Researcher: The target is ribosomal protein L38e from leotiomyceta, possibly just one domain of it.

Target sequence: MPSQVTDIKEFIEICRRKDASSAHVKKTSPQQIKFKVRCNRYLYTLVLKDQDKAEKLKQSLPPSLTISDVPKKNQKGKRVAK

Starting antibody Fv, numbered sequentially along each chain: VH: QVQLQQSGPELVRPGASVKMSCKASGYDFTSYWMHWVKQRPGQALEWIGMILPLVDSPTLNQKFRGKATLNVDKSSNTAYMQLSSLTSEDSAVYYCARLKGKDTYWGQGTTLTVSS VL: DIQMTQSPASLSASVGETVTITCRASENIKNFLTWYQQKQGKSPQLLVYNANNLGEGVPSRFSGSGSGTQFSLKINSLQPEDFGGYFCQHGLYPPYTFGGGTKLEVK

Folding the sequences together gives this model.
């Protein structure tokens, strides 16, 4: 089940839990970067506006956590509109 | 050239508190966890805890809850550890370290002697 | 908490011998196991990370192996500079506990 987290400290603690299995980072706009961490029961989401802080958070995540970048959706499906 | 420079040796009486420092250089201090480790003479290493300067977020080994307090000063790239209610069991060398795979660095250690 | 059991606690060997030190974790830690060397009176130094990767400048006579709960550090053809302390540490989740250590002494 999705769960939104607003506190970056809380998100960091969730990422270091035993049941945290994977994380996804998606830049949805220049001022919106979403981090998602998959745990047994929940998908936790943190939204950041500061790209510098987002890069520092990405560096601080545990190496045992599989991290992937999620590509921007819908831009590649517009093949016919030339 | 990552360096972790720790404060000098301390000689203190039982019941007192002490605050030791670890000054970091050569990397982005805010992005990496700073770990603290205790070693009594001839003994194994004990993990005390760690702190992430980015968000000033400590994580302590439960064994050291109430004994150790971790802080950072981002403006001086310095991590601090305070030990309270000192006893002879606290006499040890204390290390700060950045522990991250191949990018692992240790301070030189701070010797604490607690004697009556 | 994950307990790390390291053996032997002490070991005597001669220059040129091959020795093996072991570390057992109380639960599966995958490959998140680090080995350190500590000379007397000095800070620990990285030897092996992620179970089997040598740190920068570490001689190839050192090797790490294992995964899950059982790990080994092997030192081929001991040199005089290899005598000292050795410690393992897990990196899976806090607390990041250490093994009890092994003192490697010249025979």
């Amino acid at each position: 089940m999705p769960s939104q987290v607003t506190d970056i400290k809380e998100f960091i603690e969730i990422c270091r839990r035993k049941d945290a299995s994977s994380a996804h980072v998606k830049k949805t706009s220049p001022q919106q970067i979403k981090f998602k961490v998959r745990c047994n029961r929940y998908l936790y989401t943190l939204v950041l506006k500061d790209q510098d802080k987002a890069e520092k958070l990405k560096q601080s995540l545990p190496p045992s956590l599989t991290i992937s970048d999620v590509p921007k959706k819908n831009q590649k499906g517009k093949r016919v509109a030339k | 050239q990552v360096q972790l420079q720790q404060s000098g040796p301390e000689l203190v009486r039982p019941g007192a508190s002490v605050k030791m420092s670890c000054k970091a250089s050569g990397y982005d201090f805010t992005s990496y966890w700073m770990h603290w480790v205790k070693q009594r003479p001839g003994q194994a290493l004990e993990w005390i805890g760690m702190i992430l300067p980015l968000v000033d977020s400590p994580t302590l080994n439960q064994k050291f809850r109430g004994k150790a307090t971790l802080n950072v000063d981002k403006s001086s790239n310095t991590a601090y550890m305070q030990l309270s209610s000192l006893t002879s069991e606290d006499s040890a060398v204390y290390y700060c370290a950045r522990l991250k795979g191949k990018d692992t660095y240790w301070g030189q250690g701070t010797t604490l002697t607690v004697s009556s | 908490d994950i307990q790390m059991t390291q053996s032997p606690a002490s070991l005597s060997a001669s220059v040129g011998e091959t020795v093996t030190i072991t570390c057992r974790a109380s639960e599966n830690i995958k490959n998140f196991l680090t080995w350190y060397q500590q000379k007397q009176g000095k800070s620990p130094q990285l030897l092996v990370y992620n179970a089997n990767n040598l740190g920068e400048g570490v001689p190839s006579r050192f090797s790490g192996s294992g995964s899950g709960t059982q790990f080994s550090l092997k030192i081929n053809s001991l040199q005089p500079e290899d005598f000292g302390g050795y410690f393992c540490q897990h990196g899976l989740y806090p607390p990041y506990t250490f093994g009890g250590g092994t003192k490697l002494e010249v025979k």

Modeller: All the structures and outcomes here are computed predictions, and none has been tested experimentally.

Researcher: The first round is VH L54D, in CDR-H2, where the leucine rests against target K56. What happens?

Modeller: The variant is a far poorer predicted binder, with no reliable placement on the target. Aspartate might seem a natural partner for lysine, but much of a lysine side chain is hydrocarbon, and this spot probably needs nonpolar contact. The starting design remains the current lead.

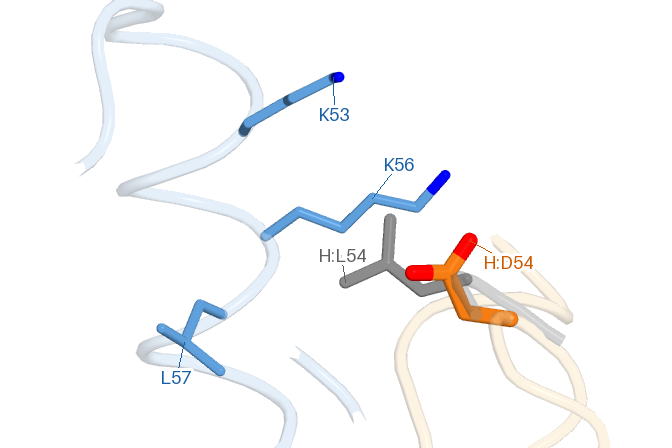
VH L54D beside target K53, K56 and L57, with the old side chain gray, the new one orange and target residues blue. In every panel, a dashed line is a polar contact in that particular model; only those that persist from model to model count as bonds in the text.

Researcher: What about VH S57L, in the same loop? The serine touches target K9.

Modeller: That is predicted to strengthen binding, and it becomes the current lead. The leucine lies against target I12 and E13, while VH V55 gives up I12 and VH T59 gains contact with target R16. A longer nonpolar side chain probably covers this face of the helix better.

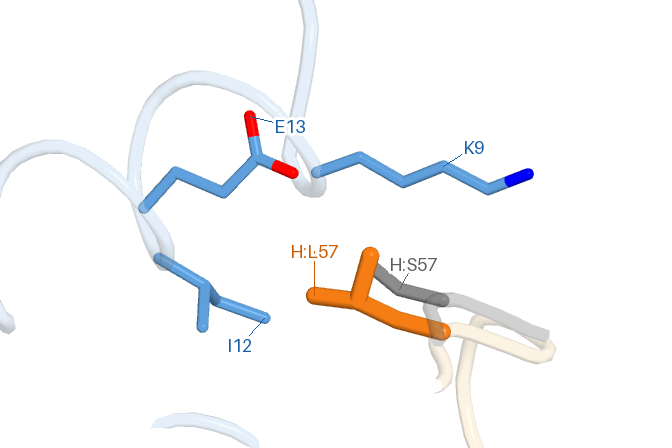
VH S57L with target K9, I12 and E13.

Researcher: Suppose that leucine, now on target I12 and E13, is replaced through VH L57V.

Modeller: This gives a poorer predicted binder, so leucine stays. Valine touches target K9, as serine did. VH V55 returns to I12, and VH M50 loses target R16. Being nonpolar seems insufficient here without the reach.

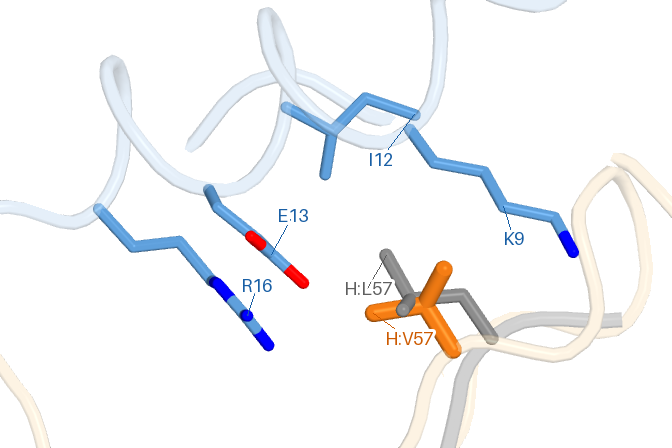
VH L57V with target K9, I12, E13 and R16.

Researcher: VH L52S alters a CDR-H2 leucine that sits against target S60. How does it fare?

Modeller: The substitution is predicted to weaken binding and is dropped. Serine makes no lasting contact with the target, and VH S31 loses its contact with target K56. Leucine's bulk likely fills space against the helix that serine leaves empty.

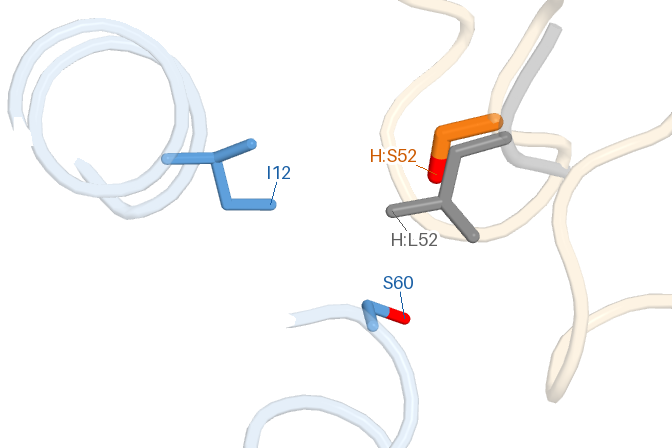
VH L52S with target I12 and S60.

Researcher: The next round pairs VH D28Y in CDR-H1 with VL E27Q in CDR-L1. The old residues only graze target K56 and K18, respectively.

Modeller: Together they make a much poorer predicted binder, with no dependable bound arrangement, and neither is kept. Each removes a negative charge near a lysine, so lost electrostatic attraction is plausible, since it acts even without close contact. The two effects can't be separated.

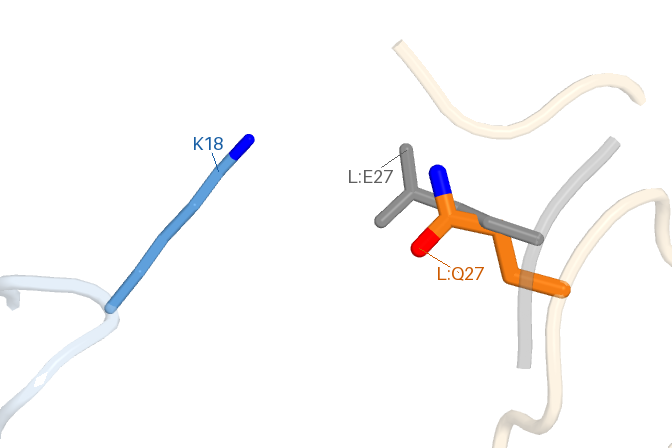
VL E27Q with target K18.

Researcher: And VH L57P with VL F32N? The leucine covers target I12 and E13, and the CDR-L1 phenylalanine lies on target P63 and S64.

Modeller: The pair is predicted to weaken binding sharply, so the current lead stands. No trustworthy complex emerges. Proline restricts the backbone and has little reach, while asparagine removes an aromatic face from a target proline. Either or both could be responsible.

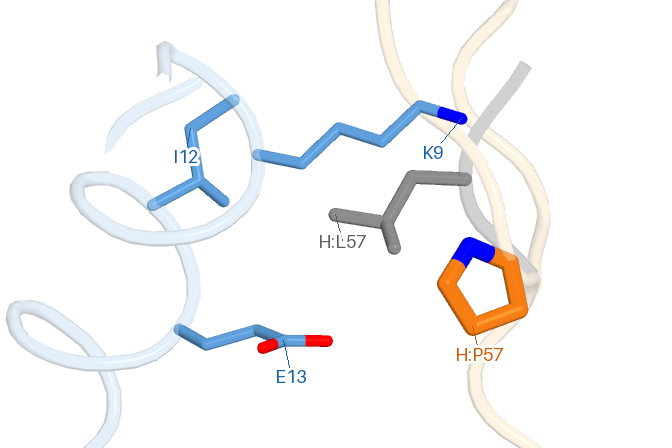
VH L57P, laid onto the earlier design's pose, with target K9, I12 and E13.

Researcher: In CDR-L3, VL P94L replaces a proline that just brushes target R16. What follows?

Modeller: A better predicted binder, which takes over as the current lead. Leucine settles against R16, while VH T59 loses both its packing and its hydrogen bond there. VL L92 trades a backbone hydrogen bond to target S64 for packing against it. Covering the arginine's long side chain apparently outweighs the lost bonds.

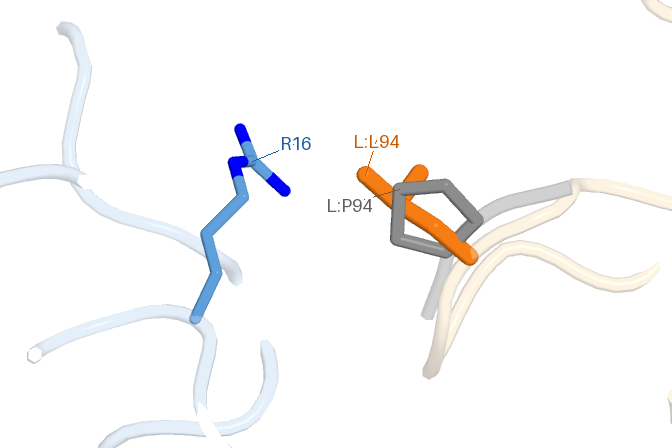
VL P94L with target R16.

Researcher: VH K100, in CDR-H3, hydrogen-bonds to the backbone of target Q59. What does VH K100A do?

Modeller: Predicted binding is essentially unchanged, and lysine is retained. Alanine has no consistent contact with the target, so the bond seems to add little, perhaps because water can satisfy the same groups.

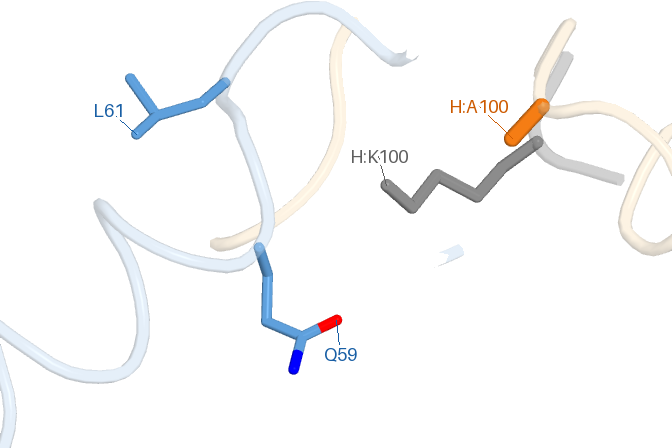
VH K100A with target Q59 and L61.

Researcher: VH M50A shortens a CDR-H2 methionine that leans on target R16.

Modeller: It is neither a better nor a poorer predicted binder, so the current lead keeps methionine. Alanine no longer holds a contact with the target. R16 has other partners, including VL L94, which may make this one dispensable.

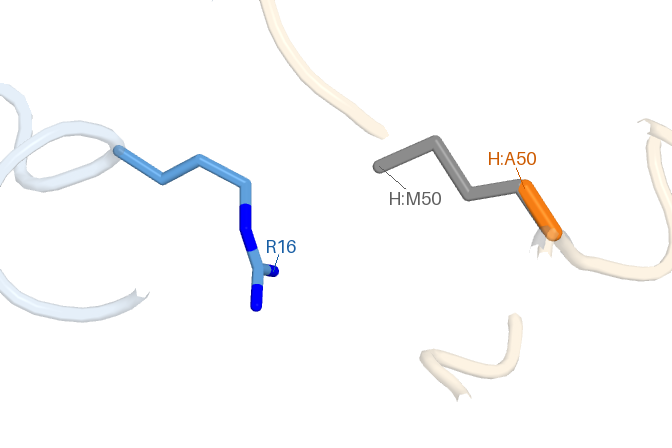
VH M50A with target R16.

Researcher: Now take VH W33Y with VH L54M. The CDR-H1 tryptophan contacts target I12 and S60 and hydrogen-bonds to the S60 backbone. The leucine is on target K56.

Modeller: The combination is predicted to weaken binding and isn't carried forward. Tyrosine still touches S60 but loses I12 and the hydrogen bond. Methionine keeps K56 and adds target L57. Elsewhere, VH S31 loses K56 and VH M50 loses target R16. The missing indole, which bridges two helices, is the likelier cause, though neither substitution is tested alone.

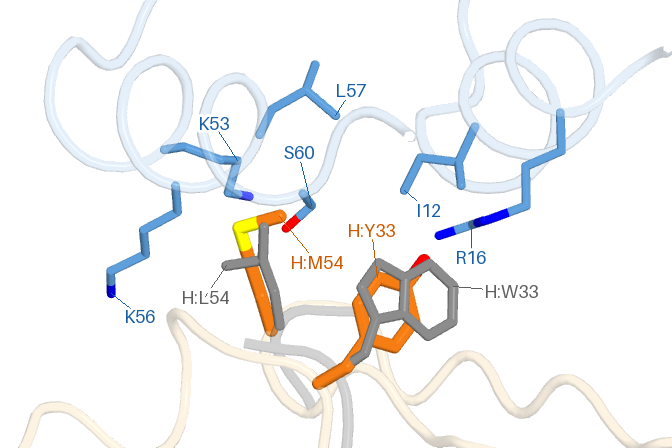
VH W33Y and VH L54M with target I12, R16, K53, K56, L57 and S60.

Researcher: How about VH T30E with VH T59E? T30, in CDR-H1, hydrogen-bonds to target K56, while T59, in CDR-H2, now has no regular target contact.

Modeller: This variant is a better predicted binder, and both substitutions enter the current lead. VH E30 lies along K56 and forms a salt bridge with it. VH E59 ends up near target E13, where like charges should repel. The salt bridge is the more plausible source of the gain, but the result belongs to the pair.

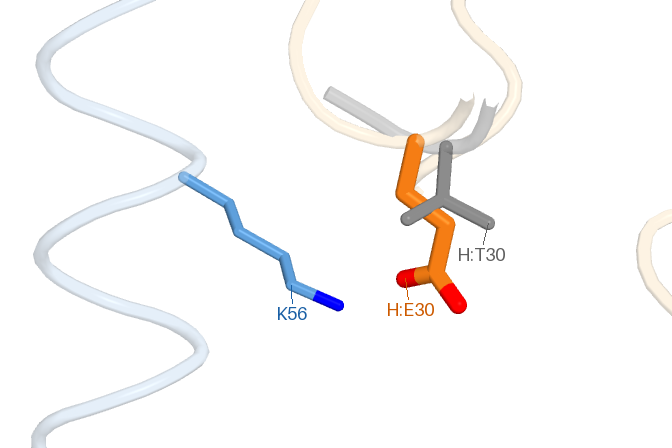
VH T30E with target K56.

Researcher: Then comes VH Y32N with VL K30R. The CDR-H1 tyrosine hydrogen-bonds to target Q59, and the CDR-L1 lysine makes no persistent contact.

Modeller: Predicted binding stays about level, so neither is adopted. Asparagine loses hold of the target, while arginine gains a hydrogen bond to the backbone of target S64. The loss and gain might cancel, or both might be small.

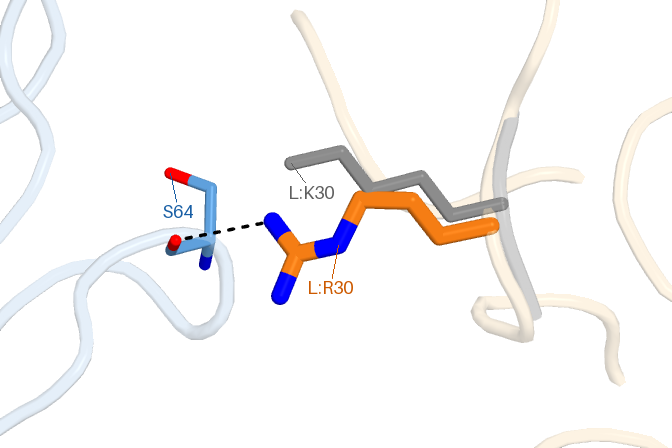
VL K30R with target S64.

Researcher: What does VL K30R do alone, again starting from a lysine with no stable contact?

Modeller: It makes no appreciable difference to predicted binding, and lysine stays. The same bond to the target S64 backbone forms, apparently to little benefit. That suggests the VH Y32 bond to target Q59 is also worth little, since there is no clear gain for its loss to cancel.

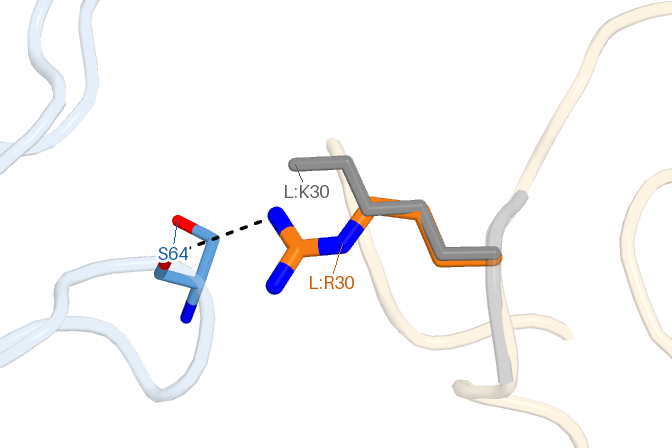
VL K30R on its own, with target S64.

Researcher: VL G91S adds a side chain in CDR-L3, where glycine hardly reaches target P63.

Modeller: It is a comparable predicted binder, and the current lead is unchanged. Serine also only skims P63, so it seems to fit without contributing.

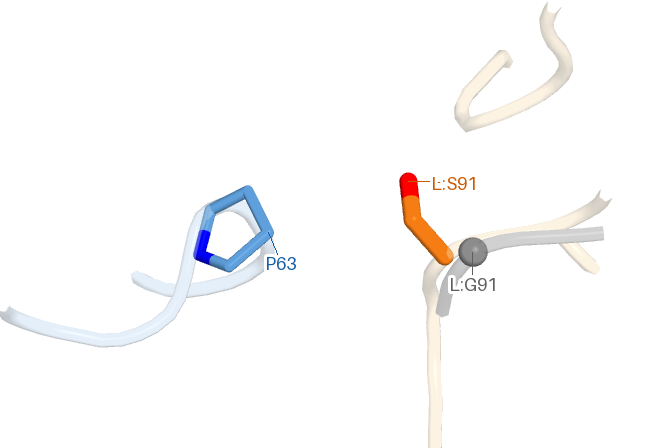
VL G91S with target P63.

Researcher: What about VH S31D in CDR-H1? The serine nestles against target K56 and Q59.

Modeller: That is predicted to weaken binding greatly, so serine remains. Aspartate still touches K56 and gains a backbone hydrogen bond to target S60, but it leaves Q59 and forms no salt bridge. VH E30 stops packing on K56, VH Y32 loses its bond to Q59, and VH W33 loses target R16. A larger, charged side chain in this snug spot probably unsettles the whole loop.

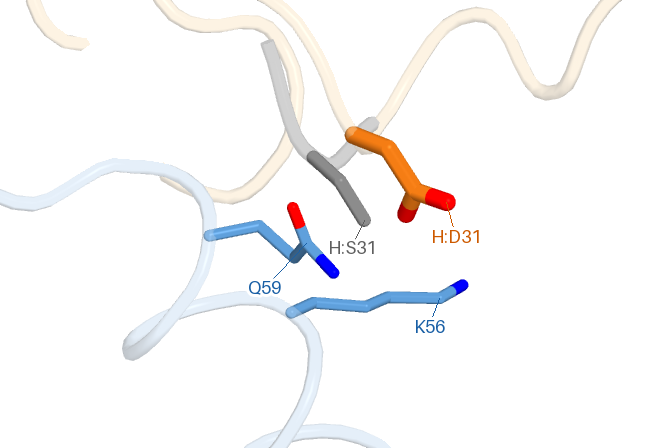
VH S31D with target K56 and Q59.

Researcher: Consider VH L57F with VH E59N. In the current lead, the leucine contacts target K9 and I12, and the glutamate is close to target E13.

Modeller: Binding is predicted to hold roughly steady, and the pair is set aside. Phenylalanine spans K9, I12 and E13, and asparagine removes the like-charge pairing without making a firm contact. VH L54 gains target K53, but VH W33 loses target R16. These changes may offset each other, though the contacts don't settle why easing the repulsion brings no gain.

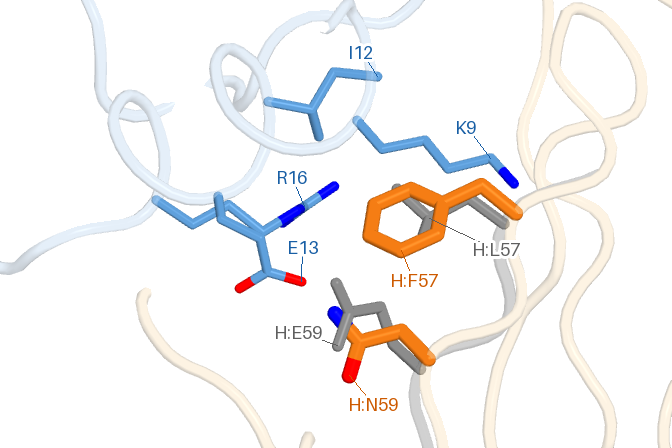
VH L57F and VH E59N with target K9, I12, E13 and R16.

Researcher: Which design comes out best overall?

Modeller: The one carrying VH T30E, VH S57L, VH T59E and VL P94L. It is a far better predicted binder than the start, with a confidently modelled interface.

Its sequence is: VH: QVQLQQSGPELVRPGASVKMSCKASGYDFESYWMHWVKQRPGQALEWIGMILPLVDLPELNQKFRGKATLNVDKSSNTAYMQLSSLTSEDSAVYYCARLKGKDTYWGQGTTLTVSS VL: DIQMTQSPASLSASVGETVTITCRASENIKNFLTWYQQKQGKSPQLLVYNANNLGEGVPSRFSGSGSGTQFSLKINSLQPEDFGGYFCQHGLYLPYTFGGGTKLEVK

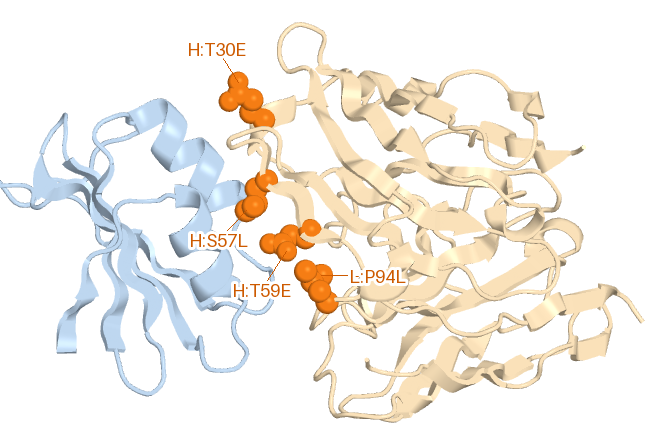
The whole final complex, with the target pale blue, the binder pale orange and side chains that differ from the start as orange spheres.

Researcher: So what does this target want from a binder?

Modeller: The predictions favor nonpolar coverage of two helices, with acidic residues around the edge. On the helix bearing target K9, I12 and R16, they favor leucine at VL 94 and a large hydrophobic side chain at VH 57, either leucine or possibly phenylalanine. On the helix bearing target K56 and S60, they favor leucines at VH 52 and 54 and a small, uncharged serine at VH 31. VH W33 links the two helices, and VL F32 covers target P63, though both are only changed in pairs.

In the best design, VH D28 and E30 form salt bridges with target K56, and VL E27 forms one with target K18. The evidence for keeping them also comes from paired substitutions. VH M50, VH K100, VL K30, VL G91 and probably VH Y32 tolerate the changes tried.

The predictions argue against shortening the leucines at VH 52 and 57, removing the VH D28 and VL E27 charges together, or putting aspartate at VH 31 or 54. A nearby lysine isn't reason enough to add an acid where the position appears to need a close, uncharged fit.